# Designing a minibinder against a Cardiobacterium KilA-N domain-containing protein

The target was a KilA-N domain-containing protein from Cardiobacterium.

Target sequence: MNAITLKWEGIDLHANRDAWFNATEIAEAHGKEVYDWLRLSETKRYIAALCRLETDKEAELKPGKSRIYTTASFVKTRRGKYGGTWLHPDLMVCFARWISIEFEVWCDQTIKRLLTERPAWQVARAESNICAQVMAEILQTTRAAAGKETRAYHFSNEALLCNEALTGRREALPRDNLPAPALRMLIRLEAANAALIAHDKPYHERKVHLQGMAAPIRLRYYTEALQ

Starting minibinder sequence: MSKEEKKMIKKLLKEIFKEAKEEMKKSKDKSPVEQQLIGLQTALKVGKKKIKKEGLNEKQFMKFYNKNLLAVLLDMFQEELDKKEKKE

Structure prediction before any mutation:
């Protein structure tokens, strides 16, 4: 959601949370009348549902002292210079969908896009797989350059080194159970270890370096697990 | 290493970089980090293949290649990860 702009008719939908708006002016610009929208059974049911939802929230926050939301909480009529039907911001999207079929289509397409985008965790998970493969290939290539065969335990030892730096424990680490920040640190650890291997740094020196890299996130995410 | 060997290796490194960049461009549907890692994988694969093709001393070339190309690329990759983390 962080990269998505939610704007309609020059109004920033995200930032306009407390500002009532003159729906009459907007409706007139589109050749429509707010009364025609307000009298729809669907609109009345939507407002009733919104009132129920907000009343229930208030009762949960302030037991025994909660206010009751009614249509007047969301719809107000004004006279004079700034006359017209004024709507609470919580009705803005509902009203805008009635005003503009293009906006309704845009909303539907935006929701579809949000549901189909790769979540940050899935991206980090995919990145961590490729990074582990790169580290393994660097290990094998570096050992081959020294005339050495690479066995399964050589790969496991390097994986355990990175796991220990991250968690404080030298053990297998199921990546499907890691949060995205931990996966991103594991990527950094594996990339750094691969670089250190390519620079011919000995195991102990690499261990000290990786432990130092991971200390802040290990304290944040894994200190409670170690206790 | 001789002066002639260093010139040949530099030429091979430029060719390997070019192939890695081309493979990264083919993966534009992937995250920037995924693309960089695919580039590193490509460099490793293509490098092995070119060493065999040119008849170079595999042991000496891979030692030079790891230290002067792969390690540098990994250091640069680490710097980009650090830069991305600071913005978050």
């Amino acid at each position: 959601m962080n990269a998505i702009t939610l704007k309609w008719e020059g109004i920033d939908l995200h930032a306009n949370r407390d500002a009532w708006f003159n729906a009459t002016e907007i409706a007139e610009a589109h050749g429509k009348e707010v009364y025609d929208w307000l009298r729809l059974s669907e609109t009345k049911r939507y407002i009733a549902a919104l009132c129920r939802l907000e009343t229930d929230k208030e009762a949960e926050l302030k037991p025994g002292k909660s206010r009751i939301y009614t249509t007047a909480s969301f719809v107000k009529t004004r006279r004079g210079k700034y006359g017209g039907t004024w709507l609470h911001p919580d009705l803005m999207v509902c009203f805008a969908r009635w005003i503009s079929i293009e906006f309704e289509v845009w909303c539907d397409q935006t929701i579809k896009r949000l549901l189909t985008e790769r979540p940050a965790w899935q991206v980090a998970r995919a990145e961590s797989n490729i990074c582990a493969q790169v580290m393994a290939e660097i290990l094998q290539t570096t050992r081959a350059a020294a005339g050495k065969e690479t066995r399964a335990y050589h790969f496991s030892n390097e994986a355990l080194l990175c796991n220990e730096a991250l968690t404080g424990r030298r053990e297998a680490l199921p990546r499907d159970n890691l949060p995205a920040p931990a996966l991103r640190m594991l990527i950094r650890l594996e990339a750094a270890n691969a670089a250190l291997i390519a620079h011919d740094k000995p195991y102990h020196e690499r261990k000290v370096h990786l432990q130092g890299m991971a200390a802040p996130i290990r304290l944040r995410y894994y200190t409670e697990a170690l206790q | 290493m001789s002066k002639e060997e260093k010139k040949m290796i530099k030429k091979l490194l430029k060719e390997i970089f070019k192939e890695a960049k081309e493979e990264m461009k083919k993966s534009k549907d992937k995250s920037p980090v995924e693309q960089q890692l695919i580039g590193l994988q490509t460099a490793l694969k293509v490098g092995k293949k070119k060493i065999k093709k040119e008849g170079l001393n595999e042991k000496q070339f891979m030692k030079f290649y790891n230290k002067n190309l792969l390690a540098v690329l990994l250091d640069m990759f680490q710097e980009e990860l650090d830069k991305k983390e600071k913005k978050e």

All structures and binding effects described here were predicted by computation, and none was measured in an experiment.

## The C-terminal tail and the middle of helix 2

The first design changed the binder's glutamate 88 to glutamine, a mutation predicted to be neutral. Glu88, the last residue of the chain, had formed a salt bridge with the target's Arg184, whereas the uncharged Gln88 only grazed it. An ion pair on a loose tail competes with water and probably contributed little. The starting sequence remained the best design so far.

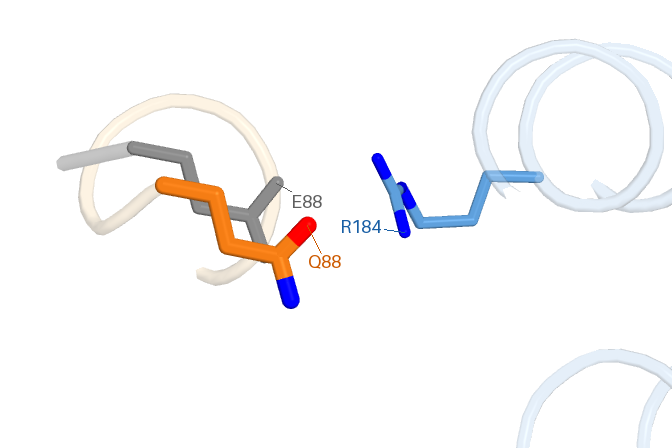
Glutamate 88 to glutamine beside the target's Arg184, with the old side chain in gray, the new one in orange and the target in blue. In every panel, a dashed line is a polar contact in that particular model; the text follows the consensus of the predictions, so the two can differ.

The second design combined leucine 40 to isoleucine, leucine 44 to valine and leucine 81 to arginine, and was computed to be strongly unfavorable. In helix 2 of the binder, Leu40 had rested on the target's Val134, and Leu44 on Glu137 and Ile138. In helix 3, Leu81 had lain against the target's Arg188. The variant could not be placed reliably on the target, so the loss could not be traced to any one mutation. All three leucines were retained.

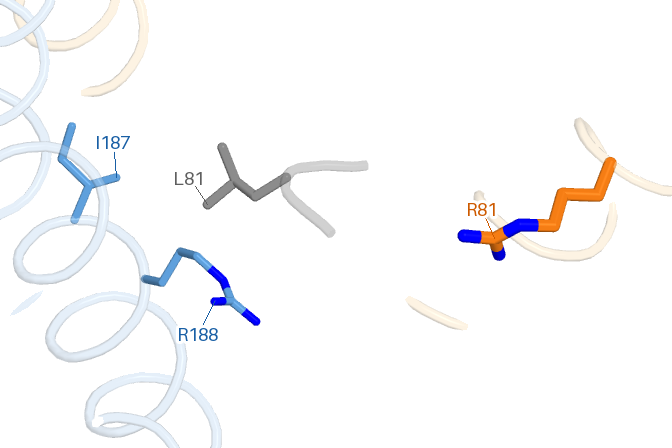
Leucine 81 to arginine near the target's Ile187 and Arg188, with the variant superimposed on the earlier design's pose.

Changing glutamine 41 to leucine, in helix 2, was predicted to be beneficial. Gln41 had made a hydrogen bond to the target's Gln133, while Leu41 packed against Gln133, Val134 and Glu137. Even polar residues have nonpolar stems, and covering these along with a valine was plausibly worth more than the hydrogen bond. The binder's Lys45 and Lys48 also engaged Glu137, the latter through a salt bridge, although its Asn66 lost a hydrogen bond to the target's Thr142. This became the best design so far.

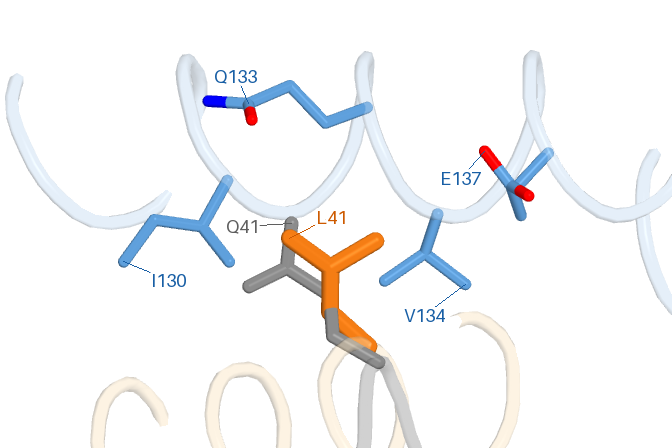
Glutamine 41 to leucine, with the target's Ile130, Gln133, Val134 and Glu137.

Asparagine 68 to valine, in helix 3, proved deleterious in the prediction. Neither side chain made a lasting contact with the target, and the contacts that shifted, all at the binder's Glu34, offered no clear explanation. Asn68 was kept.

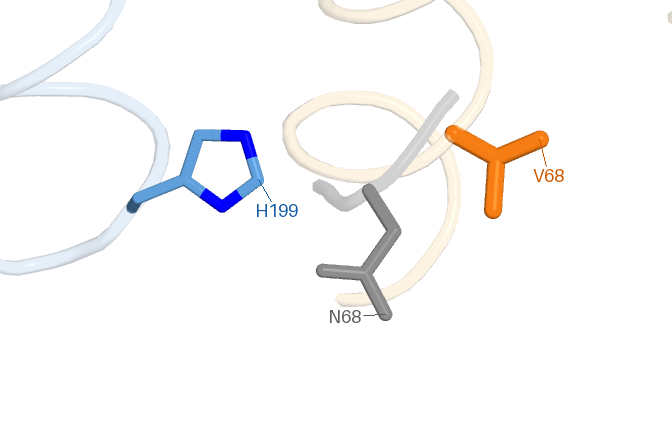
Asparagine 68 to valine, shown with the target's His199.

A strongly unfavorable result was computed for leucine 41 to alanine. Where leucine had spanned the target's Gln133, Val134 and Glu137, the alanine methyl group scarcely reached Val134, and the binder's Lys45 came away from Glu137. The return of the hydrogen bond from Asn66 to the target's Thr142 did not compensate. Together with the glutamine result, this suggested that position 41 needed both reach and nonpolar character, so leucine stayed.

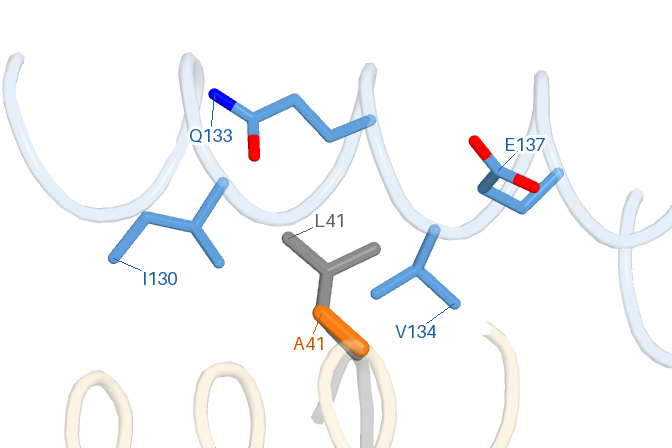
Leucine 41 to alanine, facing the target's Ile130, Gln133, Val134 and Glu137.

## The end of helix 3 and the start of helix 2

Leucine 81 to arginine, now made alone, was predicted to be deleterious. In the best design so far, Leu81 packed against the target's Ile187 and Arg188, but Arg81 found no stable partner. The mutation removed a hydrophobic contact and introduced a positive charge near a target arginine, either of which could have been costly. A new salt bridge from the binder's Lys63 to the target's Asp200 did not offset the change, and it was discarded.

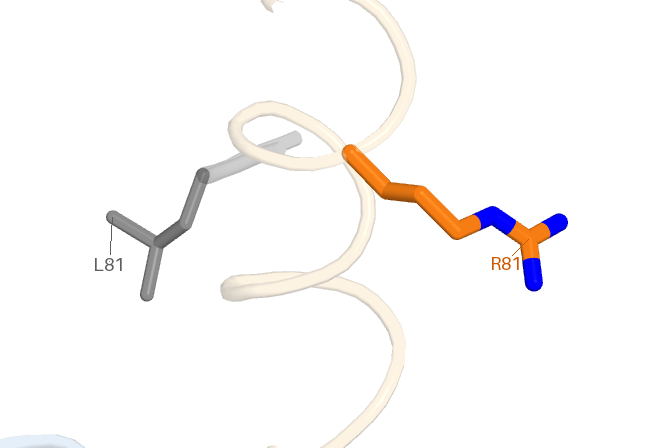
Leucine 81 to arginine, with the old binder superimposed on the new pose and no target residue near enough to be drawn.

The effect of glutamate 34 to leucine was predicted to be neutral. Glu34, early in helix 2, had touched the target's Ile130, and Leu34 extended that contact to Ala126 and Glu127. However, the binder's Ile38 lost its own contact with Ile130, so the mutation may have redistributed the packing without improving it. Glutamate was retained.

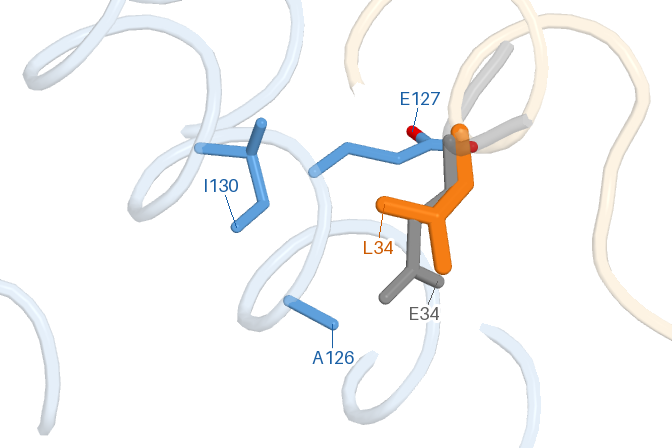
Glutamate 34 to leucine, with the target's Ala126, Glu127 and Ile130.

At the same position, glutamate 34 to arginine was computed to be unfavorable and was set aside. Arg34 lay against the target's Ile130, as glutamate had, but formed no salt bridge with the nearby Glu127. The binder's Ile38 again left Ile130, this time without the wider packing that leucine had supplied. Placing an opposite charge near an acidic residue was apparently not enough.

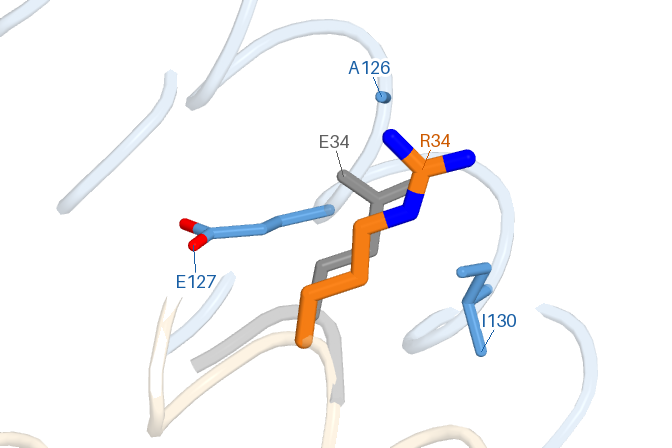
Glutamate 34 to arginine, with the target's Ala126, Glu127 and Ile130.

## The contact faces of helices 2 and 3

A design carrying leucine 37 to asparagine, leucine 41 to isoleucine and glutamine 78 to tyrosine was predicted to be strongly deleterious. Leu37 had covered the target's Glu127, Ile130 and Cys131, and Leu41 the adjoining patch around Val134. Gln78, in helix 3, had only brushed the region around the target's Ala191 and Ala192. No dependable model of the complex emerged. A polar asparagine on a largely hydrophobic patch was a plausible cause, but the mutations were not separated, and none was kept.

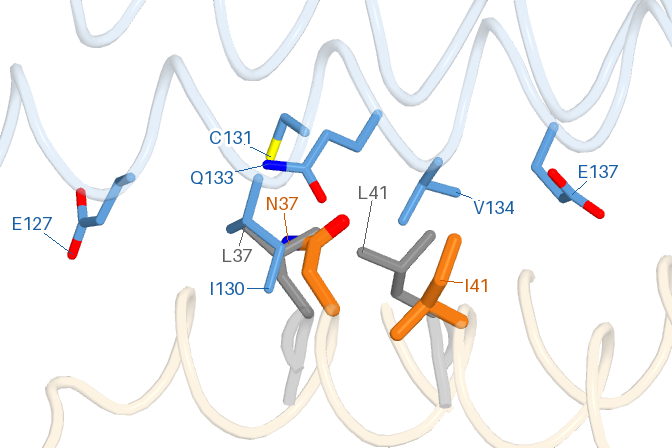
Leucine 37 to asparagine and leucine 41 to isoleucine, with the target's Glu127, Ile130, Cys131, Gln133, Val134 and Glu137.

Leucine 37 to tryptophan, leucine 41 to phenylalanine and methionine 62 to arginine were together computed to be highly unfavorable. The pose was again too uncertain to reveal new contacts. Aromatic rings may have been too bulky for the sites the leucines had filled, and arginine brought a charge where Met62 had packed on the target's Thr141 and Ala145. Individual effects remained unknown, and the best design so far was unchanged.

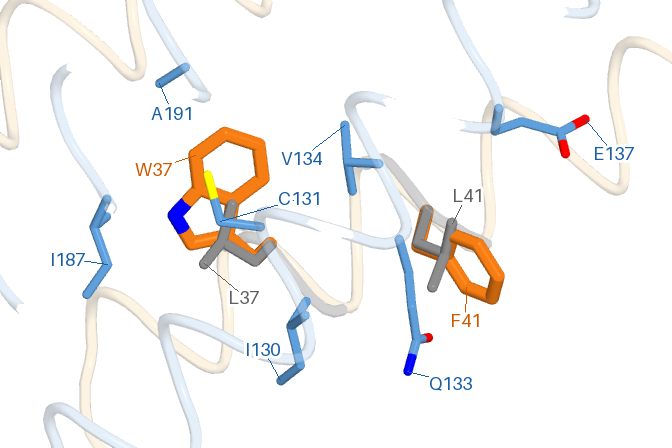
Leucine 37 to tryptophan and leucine 41 to phenylalanine, with the target's Ile130, Cys131, Gln133, Val134, Glu137, Ile187 and Ala191.

On its own, leucine 44 to valine was predicted to be beneficial. Val44 preserved the contacts of Leu44 with the target's Glu137 and Ile138. Elsewhere, the binder's Lys48 settled against the target's Thr141, Lys59 reached Ala145, and Asn66 regained its hydrogen bond to Thr142. The shorter side chain may have let the helices sit more snugly. This mutation had also been part of the second design, which showed how a combination could conceal a useful change. Val44 joined Leu41 in the best design so far.

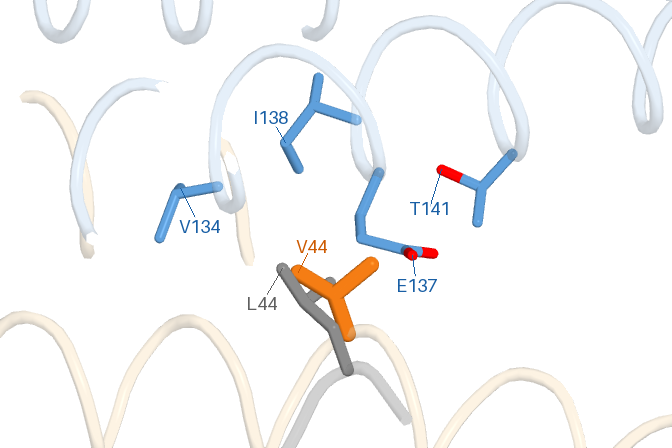
Leucine 44 to valine, with the target's Val134, Glu137, Ile138 and Thr141.

Shortening leucine 74 to alanine was computed to be unfavorable. From helix 3, Leu74 had bridged two helical stretches of the target, touching Ile138 on one and Ala194 and Ala195 on the other. Ala74 reached only Ala195, and the binder's Val44 also lost contact with Ile138. The truncation probably left a gap that new contacts elsewhere could not make up for, and Leu74 was retained.

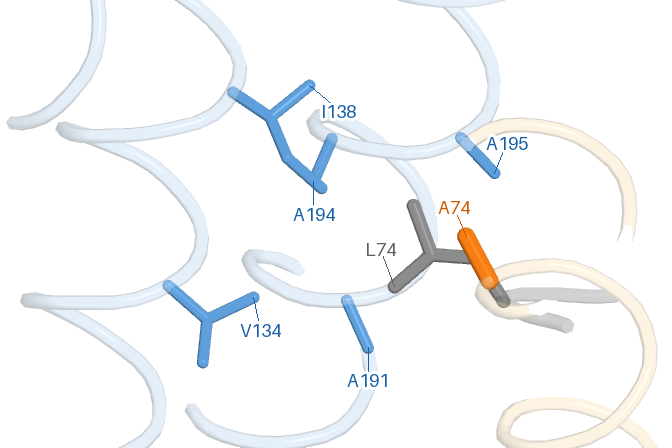
Leucine 74 to alanine, among the target's Val134, Ile138, Ala191, Ala194 and Ala195.

The prediction for leucine 40 to glutamine was strongly deleterious. Gln40 still lay against the target's Val134, but the binder's Val44 and Ala71 lost their contacts with the target's Ile138 and Ala198, respectively. An amide pressed against a valine gives up hydrogen bonds to water and receives none from that side chain, which could explain why a preserved contact fared so poorly. Leu40 stayed.

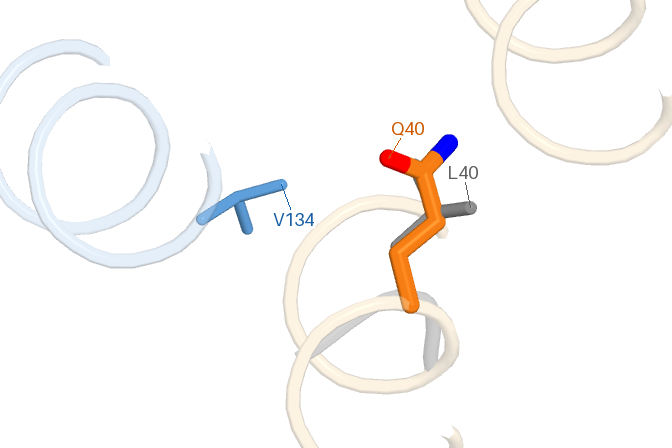
Leucine 40 to glutamine, opposite the target's Val134.

## The rim of the interface and neighboring sites

Valine 33 to arginine, lysine 67 to arginine and glutamate 85 to leucine were jointly predicted to be deleterious. Arg33 kept the packing of Val33 on the target's Glu127 and added a salt bridge. Arg67 paired with the target's Asp200, which Lys67 had hardly reached, and Leu85 packed on Arg188, which Glu85 had only skimmed. These apparent gains did not explain the outcome, although exposed salt bridges often yield little once the loss of hydration is paid for. The design was not carried forward.

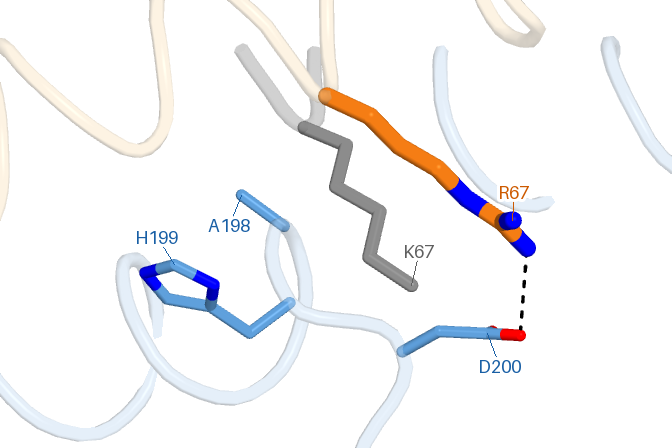
Lysine 67 to arginine, with the target's Ala198, His199 and Asp200.

The combination of leucine 56 to proline, lysine 63 to arginine and glutamine 78 to leucine was computed to be favorable. Position 56, in the loop before helix 3, had no persistent target contact with either residue. Lys63 had made only glancing contact with the target's Ala145 and Asp200, whereas Arg63 donated a hydrogen bond to the Ala145 backbone. Leu78 gave up the hydrogen bond of Gln78 to the target's Ala192 backbone, but kept the packing on Ala191 and Ala192 and extended it to Arg188. A stiffer loop, the new hydrogen bond or the added nonpolar surface could each have helped. All three mutations entered the best design so far, with the credit undivided.

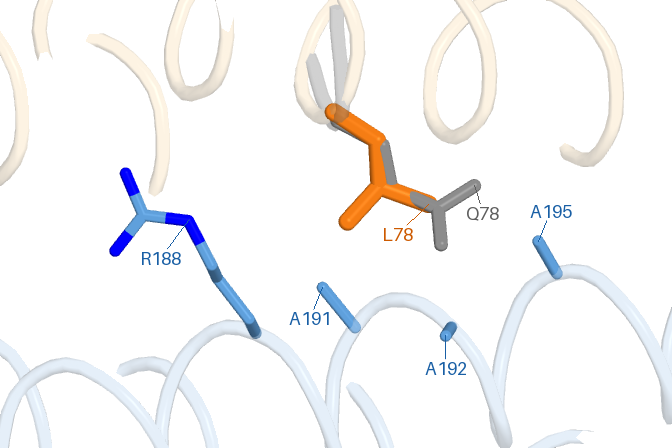
Glutamine 78 to leucine, with the target's Arg188, Ala191, Ala192 and Ala195.

In this new background, glutamate 34 to arginine was predicted to be strongly deleterious. Glu34 had packed on the target's Glu127 and Ile130, and Arg34 kept only Ile130. The binder's Ile38 again lost Ile130, while its Leu41 and Lys45 both lost the target's Glu137. The mutation thus seemed to loosen packing well along helix 2. Repulsion from the target's Arg118, which had paired with Glu34 in the starting design, might also have contributed. Glu34 was kept.

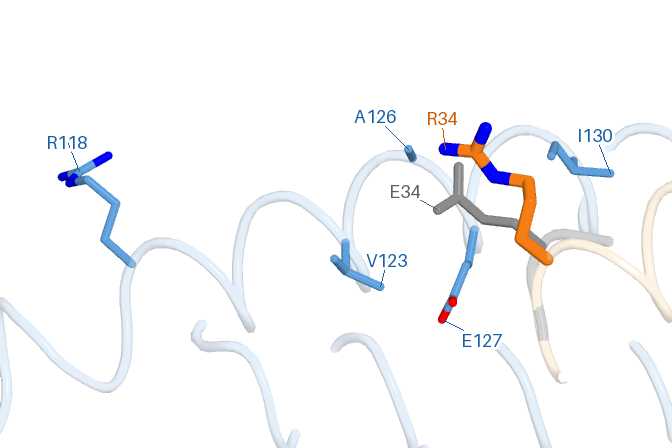
Glutamate 34 to arginine, with the target's Arg118, Val123, Ala126, Glu127 and Ile130.

Glutamate 34 to methionine, lysine 48 to arginine and leucine 74 to alanine together gave a design computed to be strongly unfavorable. Met34 added the target's Ala126 to the contacts glutamate had made. Arg48 kept the salt bridge to the target's Glu137 but lost the hydrogen bond to Gln140 and the packing on Thr141, and Ala74 again touched only Ala195. The binder's Ile38, Leu41 and Lys45 also lost contacts. Ala74 had been unfavorable alone and probably contributed, but the shares of the other mutations were unresolved. The design was rejected.

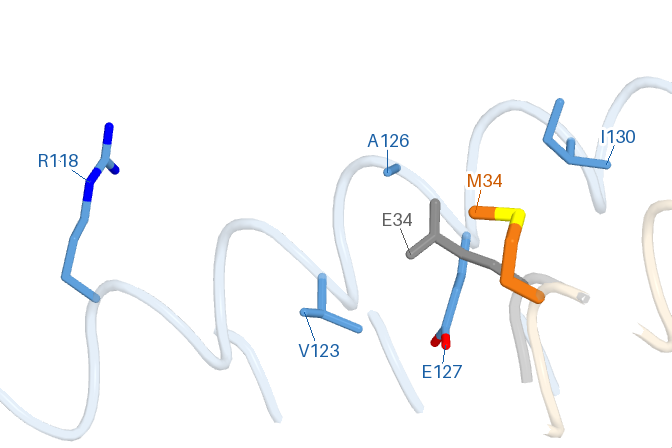
Glutamate 34 to methionine, with the target's Arg118, Val123, Ala126, Glu127 and Ile130.

## The complete interface

The best design overall carried glutamine 41 to leucine, leucine 44 to valine, leucine 56 to proline, lysine 63 to arginine and glutamine 78 to leucine. It was predicted to be far more favorable than the starting design, and its interface was modelled with confidence.

Final sequence: MSKEEKKMIKKLLKEIFKEAKEEMKKSKDKSPVEQQLIGLLTAVKVGKKKIKKEGPNEKQFMRFYNKNLLAVLLDMFLEELDKKEKKE

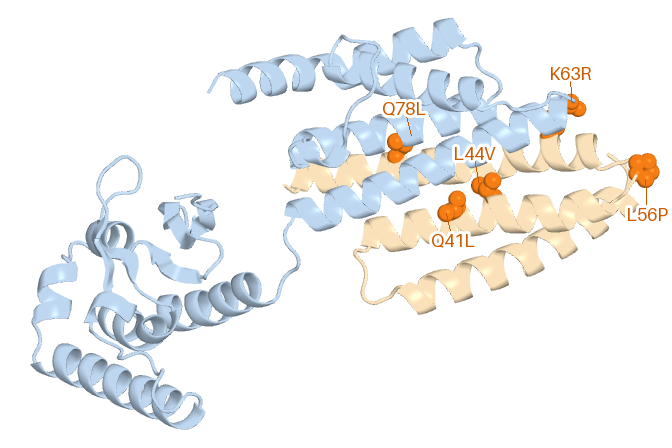
The final complex, with the target in pale blue, the binder in pale orange and the side chains that differ from the start as orange spheres.

The predictions favored aliphatic side chains of well-matched size on two helical stretches of the target. Along the target's Ile130, Cys131, Val134 and Ile138, binder helix 2 did best with leucine at 40 and 41 and the smaller valine at 44. Leu37 belonged to the same surface, although it was changed only in combinations. From helix 3, Leu74 linked the target's Ile138 to Ala194 and Ala195, while Leu78 and Leu81 covered the region from Arg188 to Ala192.

Polar contacts bordered this core in the final model. The binder's Lys48 engaged the target's Glu137 and Gln140, Arg63 the Ala145 backbone, Asn66 both Thr141 and Thr142, and Asp75 His199, while Asp82 and Glu85 paired with Arg188. None of these was tested in isolation. Position 34 tolerated glutamate or leucine, and the charge at 88 appeared dispensable.

The predictions argued against alanine at 41 or 74, glutamine at 40, arginine at 34 or 81, and valine at 68. They gave no support to adding salt bridges at the rim for their own sake, and favored instead a closely fitted nonpolar core with its polar border preserved.